Designing an antibody Fv against Alba

The chemical problem at this site was one of mixed character: polar and charged side chains lay beside aromatic rings and methionines, across both strands and helix. The target was the DNA/RNA-binding protein Alba from Candidatus Woesearchaeota.

Target sequence: MQGNLFVGTKPVMNYVTGLVMQLTTKGATTVTVKARGKFISKAVDIAEVATKRFLQGQAKISDITTNSESFKNADGKDVTVSTITITVSKI

Starting Fv: VH: QVQLVQSGAEVKKPGASVKVSCKASGYNSLNYDMEWVRQAPRQGLEWMGEITFNKGTTRLNQKFKDRVTMTRDTSTSTVYMELSSLRSEDTAVYYCARSGFIGAFDYWGQGTLVTVSS VL: DIVMTQTPLSLSVTPGQPASISCRSSQSLDYFDVTDNIYWYLHKPGQPPQLLIYETSNRYSGVPDRFSGSGSGTDFTLKISRVEAEDVGVYYCMQTEFTPYTFGGGTKVEIK

Structure prediction before any mutation:
Amino acid sequence: MQGNLFVGTKPVMNYVTGLVMQLTTKGATTVTVKARGKFISKAVDIAEVATKRFLQGQAKISDITTNSESFKNADGKDVTVSTITITVSKI
Amino acid sequence: QVQLVQSGAEVKKPGASVKVSCKASGYNSLNYDMEWVRQAPRQGLEWMGEITFNKGTTRLNQKFKDRVTMTRDTSTSTVYMELSSLRSEDTAVYYCARSGFIGAFDYWGQGTLVTVSS
Amino acid sequence: DIVMTQTPLSLSVTPGQPASISCRSSQSLDYFDVTDNIYWYLHKPGQPPQLLIYETSNRYSGVPDRFSGSGSGTDFTLKISRVEAEDVGVYYCMQTEFTPYTFGGGTKVEIK
Repeated sequence: MQGNLFVGTKPVMNYVTGLVMQLTTKGATTVTVKARGKFISKAVDIAEVATKRFLQGQAKISDITTNSESFKNADGKDVTVSTITITVSKI
Repeated sequence: QVQLVQSGAEVKKPGASVKVSCKASGYNSLNYDMEWVRQAPRQGLEWMGEITFNKGTTRLNQKFKDRVTMTRDTSTSTVYMELSSLRSEDTAVYYCARSGFIGAFDYWGQGTLVTVSS
Repeated sequence: DIVMTQTPLSLSVTPGQPASISCRSSQSLDYFDVTDNIYWYLHKPGQPPQLLIYETSNRYSGVPDRFSGSGSGTDFTLKISRVEAEDVGVYYCMQTEFTPYTFGGGTKVEIK
């Protein structure tokens, strides 16, 4: 079982708790933490707090992939948004 | 224009394999994942798995893990799904669908009918 | 696997009247208000499925505002404020919080 976590406006600790519960109580072997734009730094914080403070020795950040997504806005201009996917895996 | 074009319908005998292709165009396929979903006659939708175009990494529905192989060819922007040891209950329409960071399957292929019969 | 149970199995709706479709998950999909993993699709006859709602409540581009999604925990709802002839088809909810991703059994909407 593998989980997903999409980062938005909720407090960091809500996402940390969700990530920890997915890896422990729900038994996921990996969870991807996904964010774009202004939420990228928050996704890194979530993954680091979960692995270094709550799951020390039990889970690790196993992959980090960055990418970009482009689309035209309502004015016809090209808009590019950076994205991150952080994979957190049980050891 | 985002477009996903699948290979044509197939008729197979039990025990054979089928390989369905899905060619992507109109976007940078390296930035997106490809999902495979099937629908048997008078049944709902069933997720089979996903593959990342970038790395070729898969997440598979464990129901199919030993019978399904997903691969991609980044030079042609094409994903392949191969289902082996076919049985009559594998008769279905097989769809590819694009997914991105919102987790949604926002563009779907036209579907490929696979019929497994004696 | 997370089982997604849709009700009703079918609806016959007079044009212009509202419709409501329920989707229930076998496990909570909301851990401390993290509820963004429910998606709704419409499968019209002769077409592939099309995305209506992503992340529980967000309308996909080009989807009319008569469609709305809501829910949390185990209970999720798709509402159509005024059903139109073009809305005929089978509606599916889907969860992507855990693999395998799972769809509801579908709700057929017809015009009467």

All structures and effects on binding were a prediction model's best guesses, and none was measured. I will label binder residues HC or LC, for heavy or light chain, so unlabelled residues are Alba's. Numbering is sequential along each chain and follows no antibody scheme. Each variant was built on the best design so far, which I will call the reference.

1. Predicted affinity after LC F98L stood level with that of the starting design, which remained the reference. In CDR-L3, the phenylalanine had rested against Met1, Gly3, Gln22 and Lys26. Leucine reached only Met1 and Lys26, which suggested that the ring was dispensable.

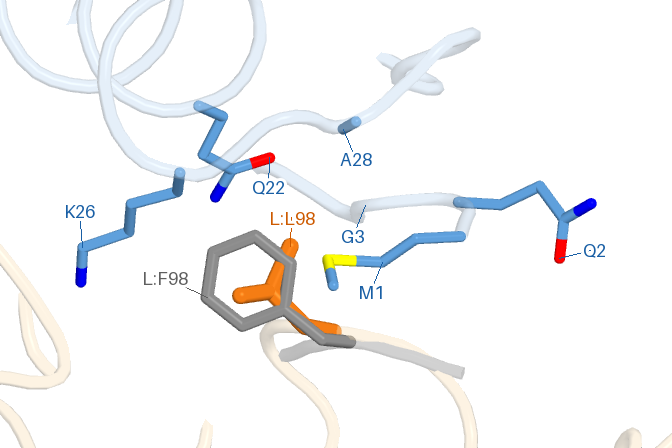
LC F98L near Alba's Met1, Gln22 and Lys26, with the old side chain gray, the new one orange and target residues blue. Each close-up shows one of several predicted models, with close polar atoms joined by dashes; the discussion ignores those that don't recur across predictions.

2. With LC F32G + LC T96N, modelled affinity climbed, and this became the reference. Glycine in CDR-L1 gave up packing against Thr17 and Met21 but kept the backbone hydrogen bond to Asn14. Asparagine in CDR-L3 preserved the backbone bond to Asn4 and added contact with Phe6. That contact may have helped, although neither substitution was tested alone.

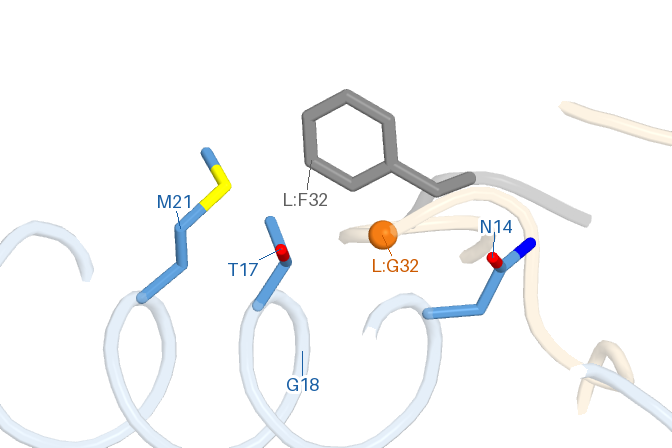
LC F32G beside Alba's Asn14, Thr17 and Met21.

3. The modelled interface after HC I102T + LC Y31V was plausibly as stable as before, and the reference stayed. Either residue at HC 102, in CDR-H3, only grazed Phe6. In CDR-L1, valine traded tyrosine's contacts with Met21 and Lys26 for Leu5 and Gly18, apparently an even exchange.

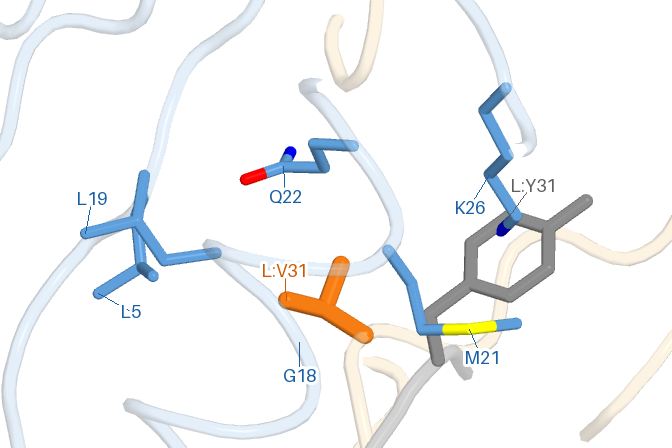
LC Y31V among Alba's Leu5, Gly18, Met21 and Lys26.

4. The LC N37F + LC F98L variant was predicted to bind more strongly than the reference, and replaced it. In CDR-L1, a ring now met Phe6 where an amide had been, while LC Leu98 lay against Met1, Gln22 and Lys26. Since the leucine alone had been neutral in the starting design, the likelier source of the gain was the pairing of two aromatic rings.

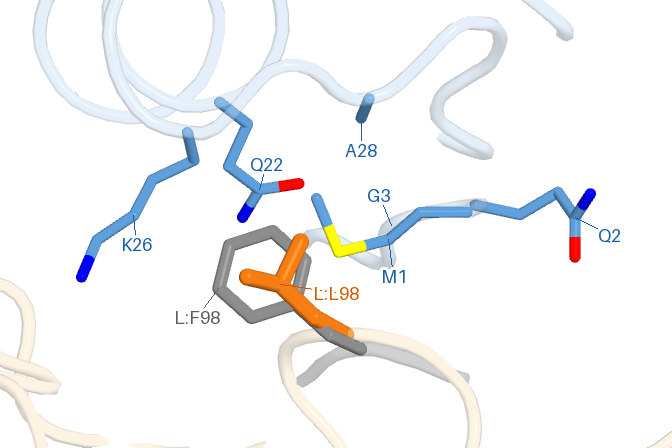
LC F98L with Alba's Met1, Gly3, Gln22 and Lys26.

5. The complex bearing LC D36N was predicted to be tighter, and the substitution was kept. This CDR-L1 aspartate had only skimmed Phe6, Lys10 and Tyr15, whereas asparagine hydrogen-bonded to the backbone of Phe6. An amide can donate a hydrogen bond and a carboxylate cannot, which probably explained the difference.

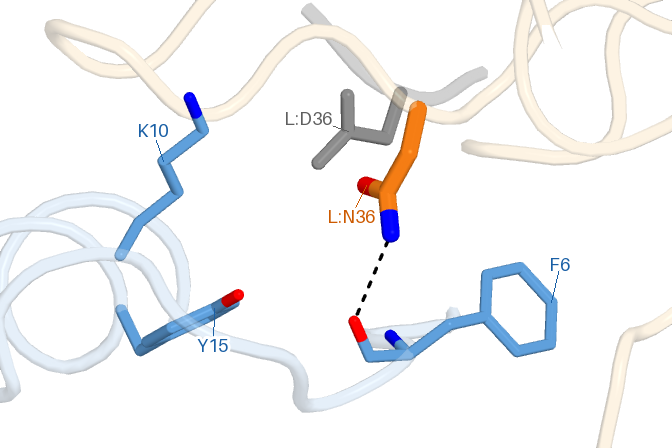
LC D36N near Alba's Phe6, Lys10 and Tyr15.

6. Predicted affinity after LC N96D + LC T99G fell far below that of the reference, and both were dropped. LC Asn96 had engaged Asn4 and Phe6, and LC Thr99 had held Gln2 through both backbone and side chain. The variant could not be placed reliably on Alba, so its contacts were unknown. A charge beside Phe6 or a more flexible CDR-L3 could have been responsible.

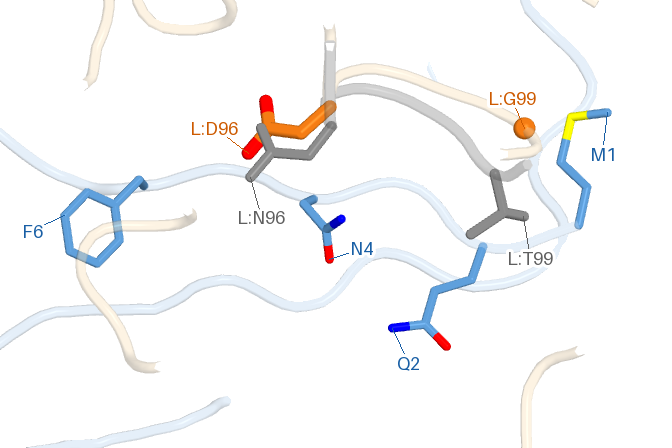
LC N96D + LC T99G with Alba's Met1, Gln2, Asn4 and Phe6.

7. With LC F37K, computed affinity dropped sharply, so the phenylalanine stayed. Its ring had packed against Leu5 and Phe6. Lysine still touched Phe6 and even hydrogen-bonded to the backbone of Asn4, but that apparently could not repay the cost of replacing a ring with a charge on a hydrophobic patch.

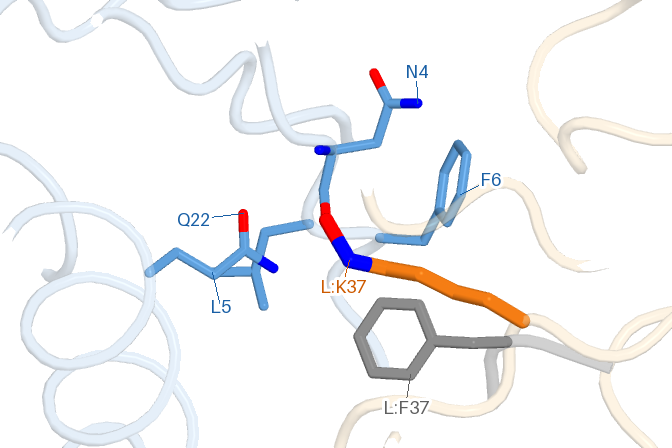
LC F37K beside Alba's Asn4, Leu5 and Phe6.

8. The modelled interface after HC G100L + LC N96H was plausibly less stable, and the pair was set aside. Leucine in CDR-H3, like the glycine before it, hardly reached Alba. Histidine kept the contacts with Asn4 and Phe6 and added a hydrogen bond to Asn4. The contacts did not explain this loss.

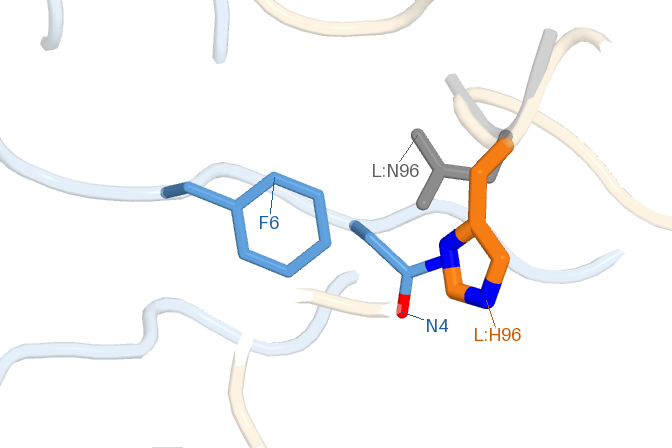
LC N96H next to Alba's Asn4 and Phe6.

9. The HC N31G + LC Y31L variant was no different in predicted binding, and the reference held. Glycine in CDR-H1 lost the packing against Asn67 and the hydrogen bond to the Ser68 backbone. Leucine lost tyrosine's hydrogen bond to Lys26 but covered Gly18, Met21, Gln22 and Lys26. Neither original side chain seemed essential.

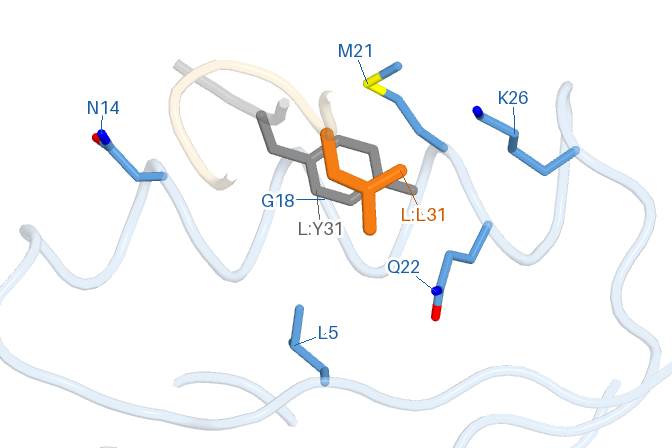
LC Y31L facing Alba's Gly18, Met21, Gln22 and Lys26.

10. The complex bearing HC K55Y + LC L98H was predicted to be much looser, and neither substitution was kept. In CDR-H2, lysine had formed a salt bridge with Asp63 and a hydrogen bond to Thr65, while tyrosine found no lasting partner. Histidine lost Gln22 and brought a more polar group against Met1 and Lys26. Either change could have been costly.

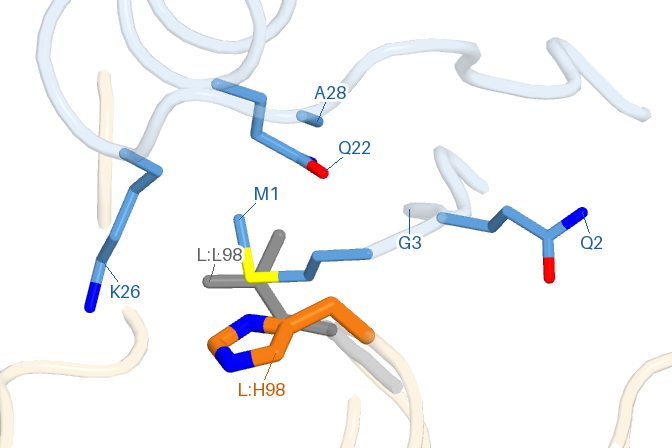
LC L98H near Alba's Met1, Gln22 and Lys26.

11. Computed affinity after HC N31H + LC F37D stood far below that of the reference, which was retained. Histidine maintained the contacts with Asn67 and Ser68, but aspartate gave up the packing against Leu5 and Phe6. Given the earlier lysine result, a charge at LC 37 was the natural suspect.

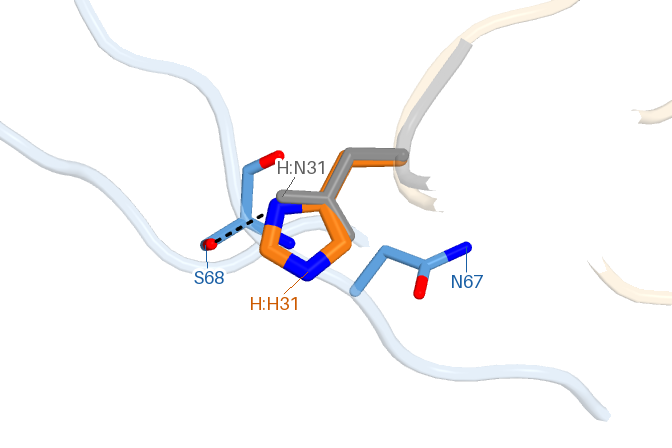
HC N31H beside Alba's Asn67 and Ser68.

12. With HC R59Y + LC E97L, predicted affinity fell steeply, and the pair was discarded. Tyrosine in CDR-H2 still touched Gln2 but lacked arginine's hydrogen bonds to Asn4 and the Gly3 backbone. Leucine in CDR-L3 kept the backbone pairing with Asn4 and lost glutamate's salt bridge with Lys26. Both removed polar interactions, so the blame could not be divided.

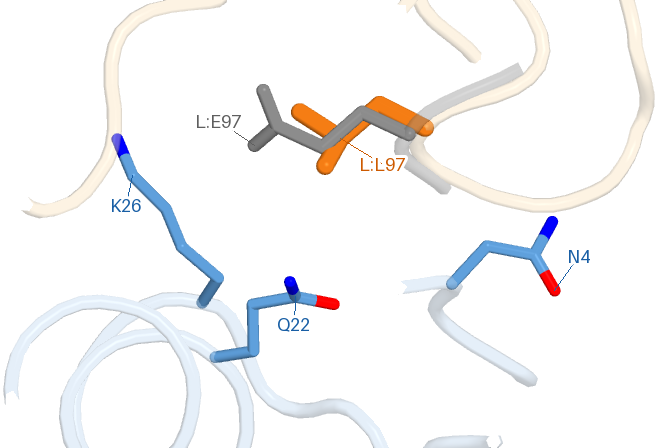
LC E97L with Alba's Asn4, Gln22 and Lys26.

13. The modelled interface after HC F101V was plausibly more stable, making this the reference. Valine in CDR-H3 let go of Ala35 but retained Lys34, Arg36, Thr83 and the backbone hydrogen bond to Glu69. Its neighbour, HC Ile102, now leaned on Arg36. Perhaps the smaller, branched side chain let the loop settle better against the strands.

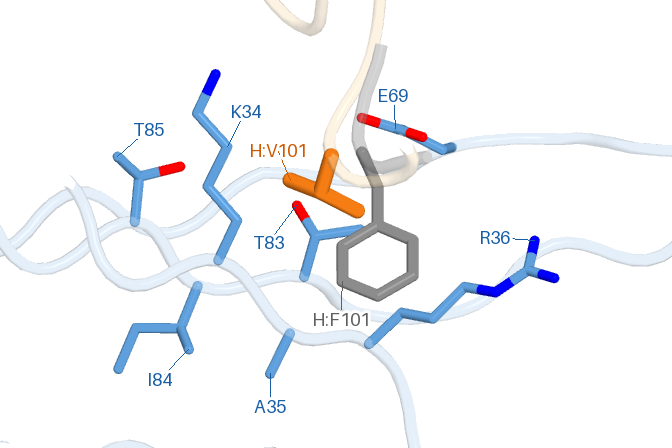
HC F101V among Alba's Lys34, Arg36, Glu69 and Thr83.

14. The LC S61G variant matched the reference in predicted binding and was not adopted. Serine in CDR-L2 had only brushed Lys72, and glycine was similarly marginal near Lys72, Asn73 and Gly76. The position probably lay too far out on the rim to matter much.

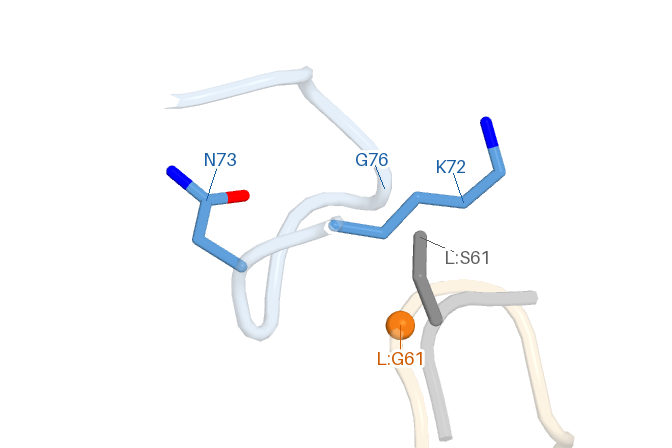
LC S61G near Alba's Lys72, Asn73 and Gly76.

15. The complex bearing HC K55T + LC Y31L was predicted to be about as tight as before, leaving the reference unchanged. Leucine again lay along the helix, exchanging Leu5 for Lys26. Threonine lost the bonds to Asp63 and Thr65, although new light-chain contacts may have compensated. Losing that salt bridge therefore seemed insufficient by itself to explain variant 10.

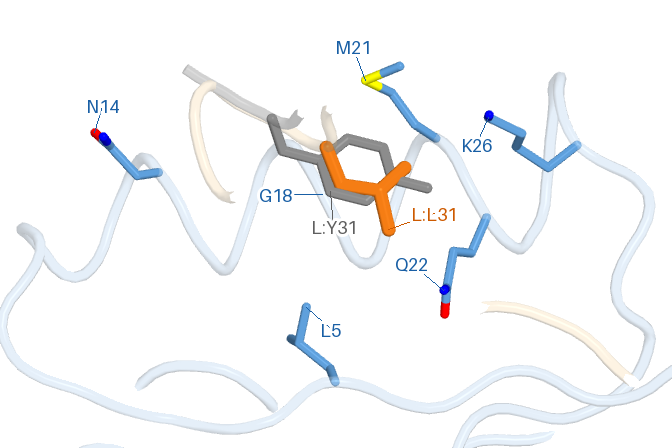
LC Y31L with Alba's Leu5, Gly18, Met21 and Lys26.

The best design overall was variant 13, predicted to bind far better than the start, with a confidently modelled interface. It carried HC F101V + LC F32G + LC D36N + LC N37F + LC T96N + LC F98L.

Final Fv: VH: QVQLVQSGAEVKKPGASVKVSCKASGYNSLNYDMEWVRQAPRQGLEWMGEITFNKGTTRLNQKFKDRVTMTRDTSTSTVYMELSSLRSEDTAVYYCARSGVIGAFDYWGQGTLVTVSS VL: DIVMTQTPLSLSVTPGQPASISCRSSQSLDYGDVTNFIYWYLHKPGQPPQLLIYETSNRYSGVPDRFSGSGSGTDFTLKISRVEAEDVGVYYCMQNELTPYTFGGGTKVEIK

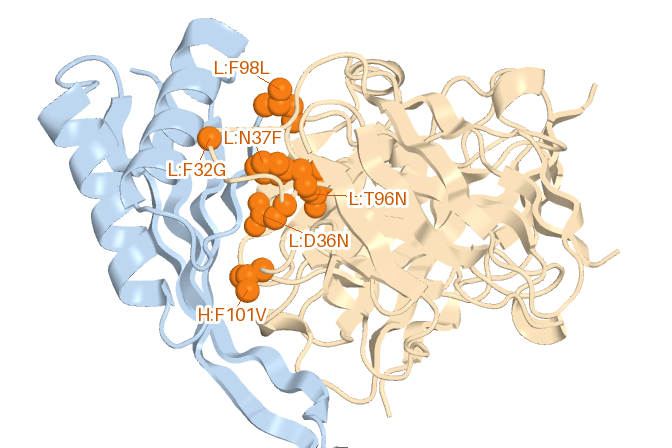
The final complex, with Alba pale blue, the binder pale orange and side chains that differ from the start as orange spheres.

So what did Alba want from a binder? Above all, the predictions favored a close fit to its N-terminal stretch, from Met1 to Phe6. That meant an aromatic ring at LC 37 against Leu5 and Phe6, and a neutral hydrogen-bond donor at LC 36. Beside them, HC Arg59, LC Asn96, LC Glu97, LC Thr99 and LC Tyr101 formed a polar network with Gln2 through Asn4, though their individual contributions were never isolated.

Elsewhere, modest hydrophobic side chains sufficed in the models: valine was preferred to phenylalanine at HC 101, and leucine was tolerated at LC 31 and LC 98. The predictions argued against a charge at LC 37, against the paired substitutions that altered the polar network, and against combining tyrosine at HC 55 with histidine at LC 98.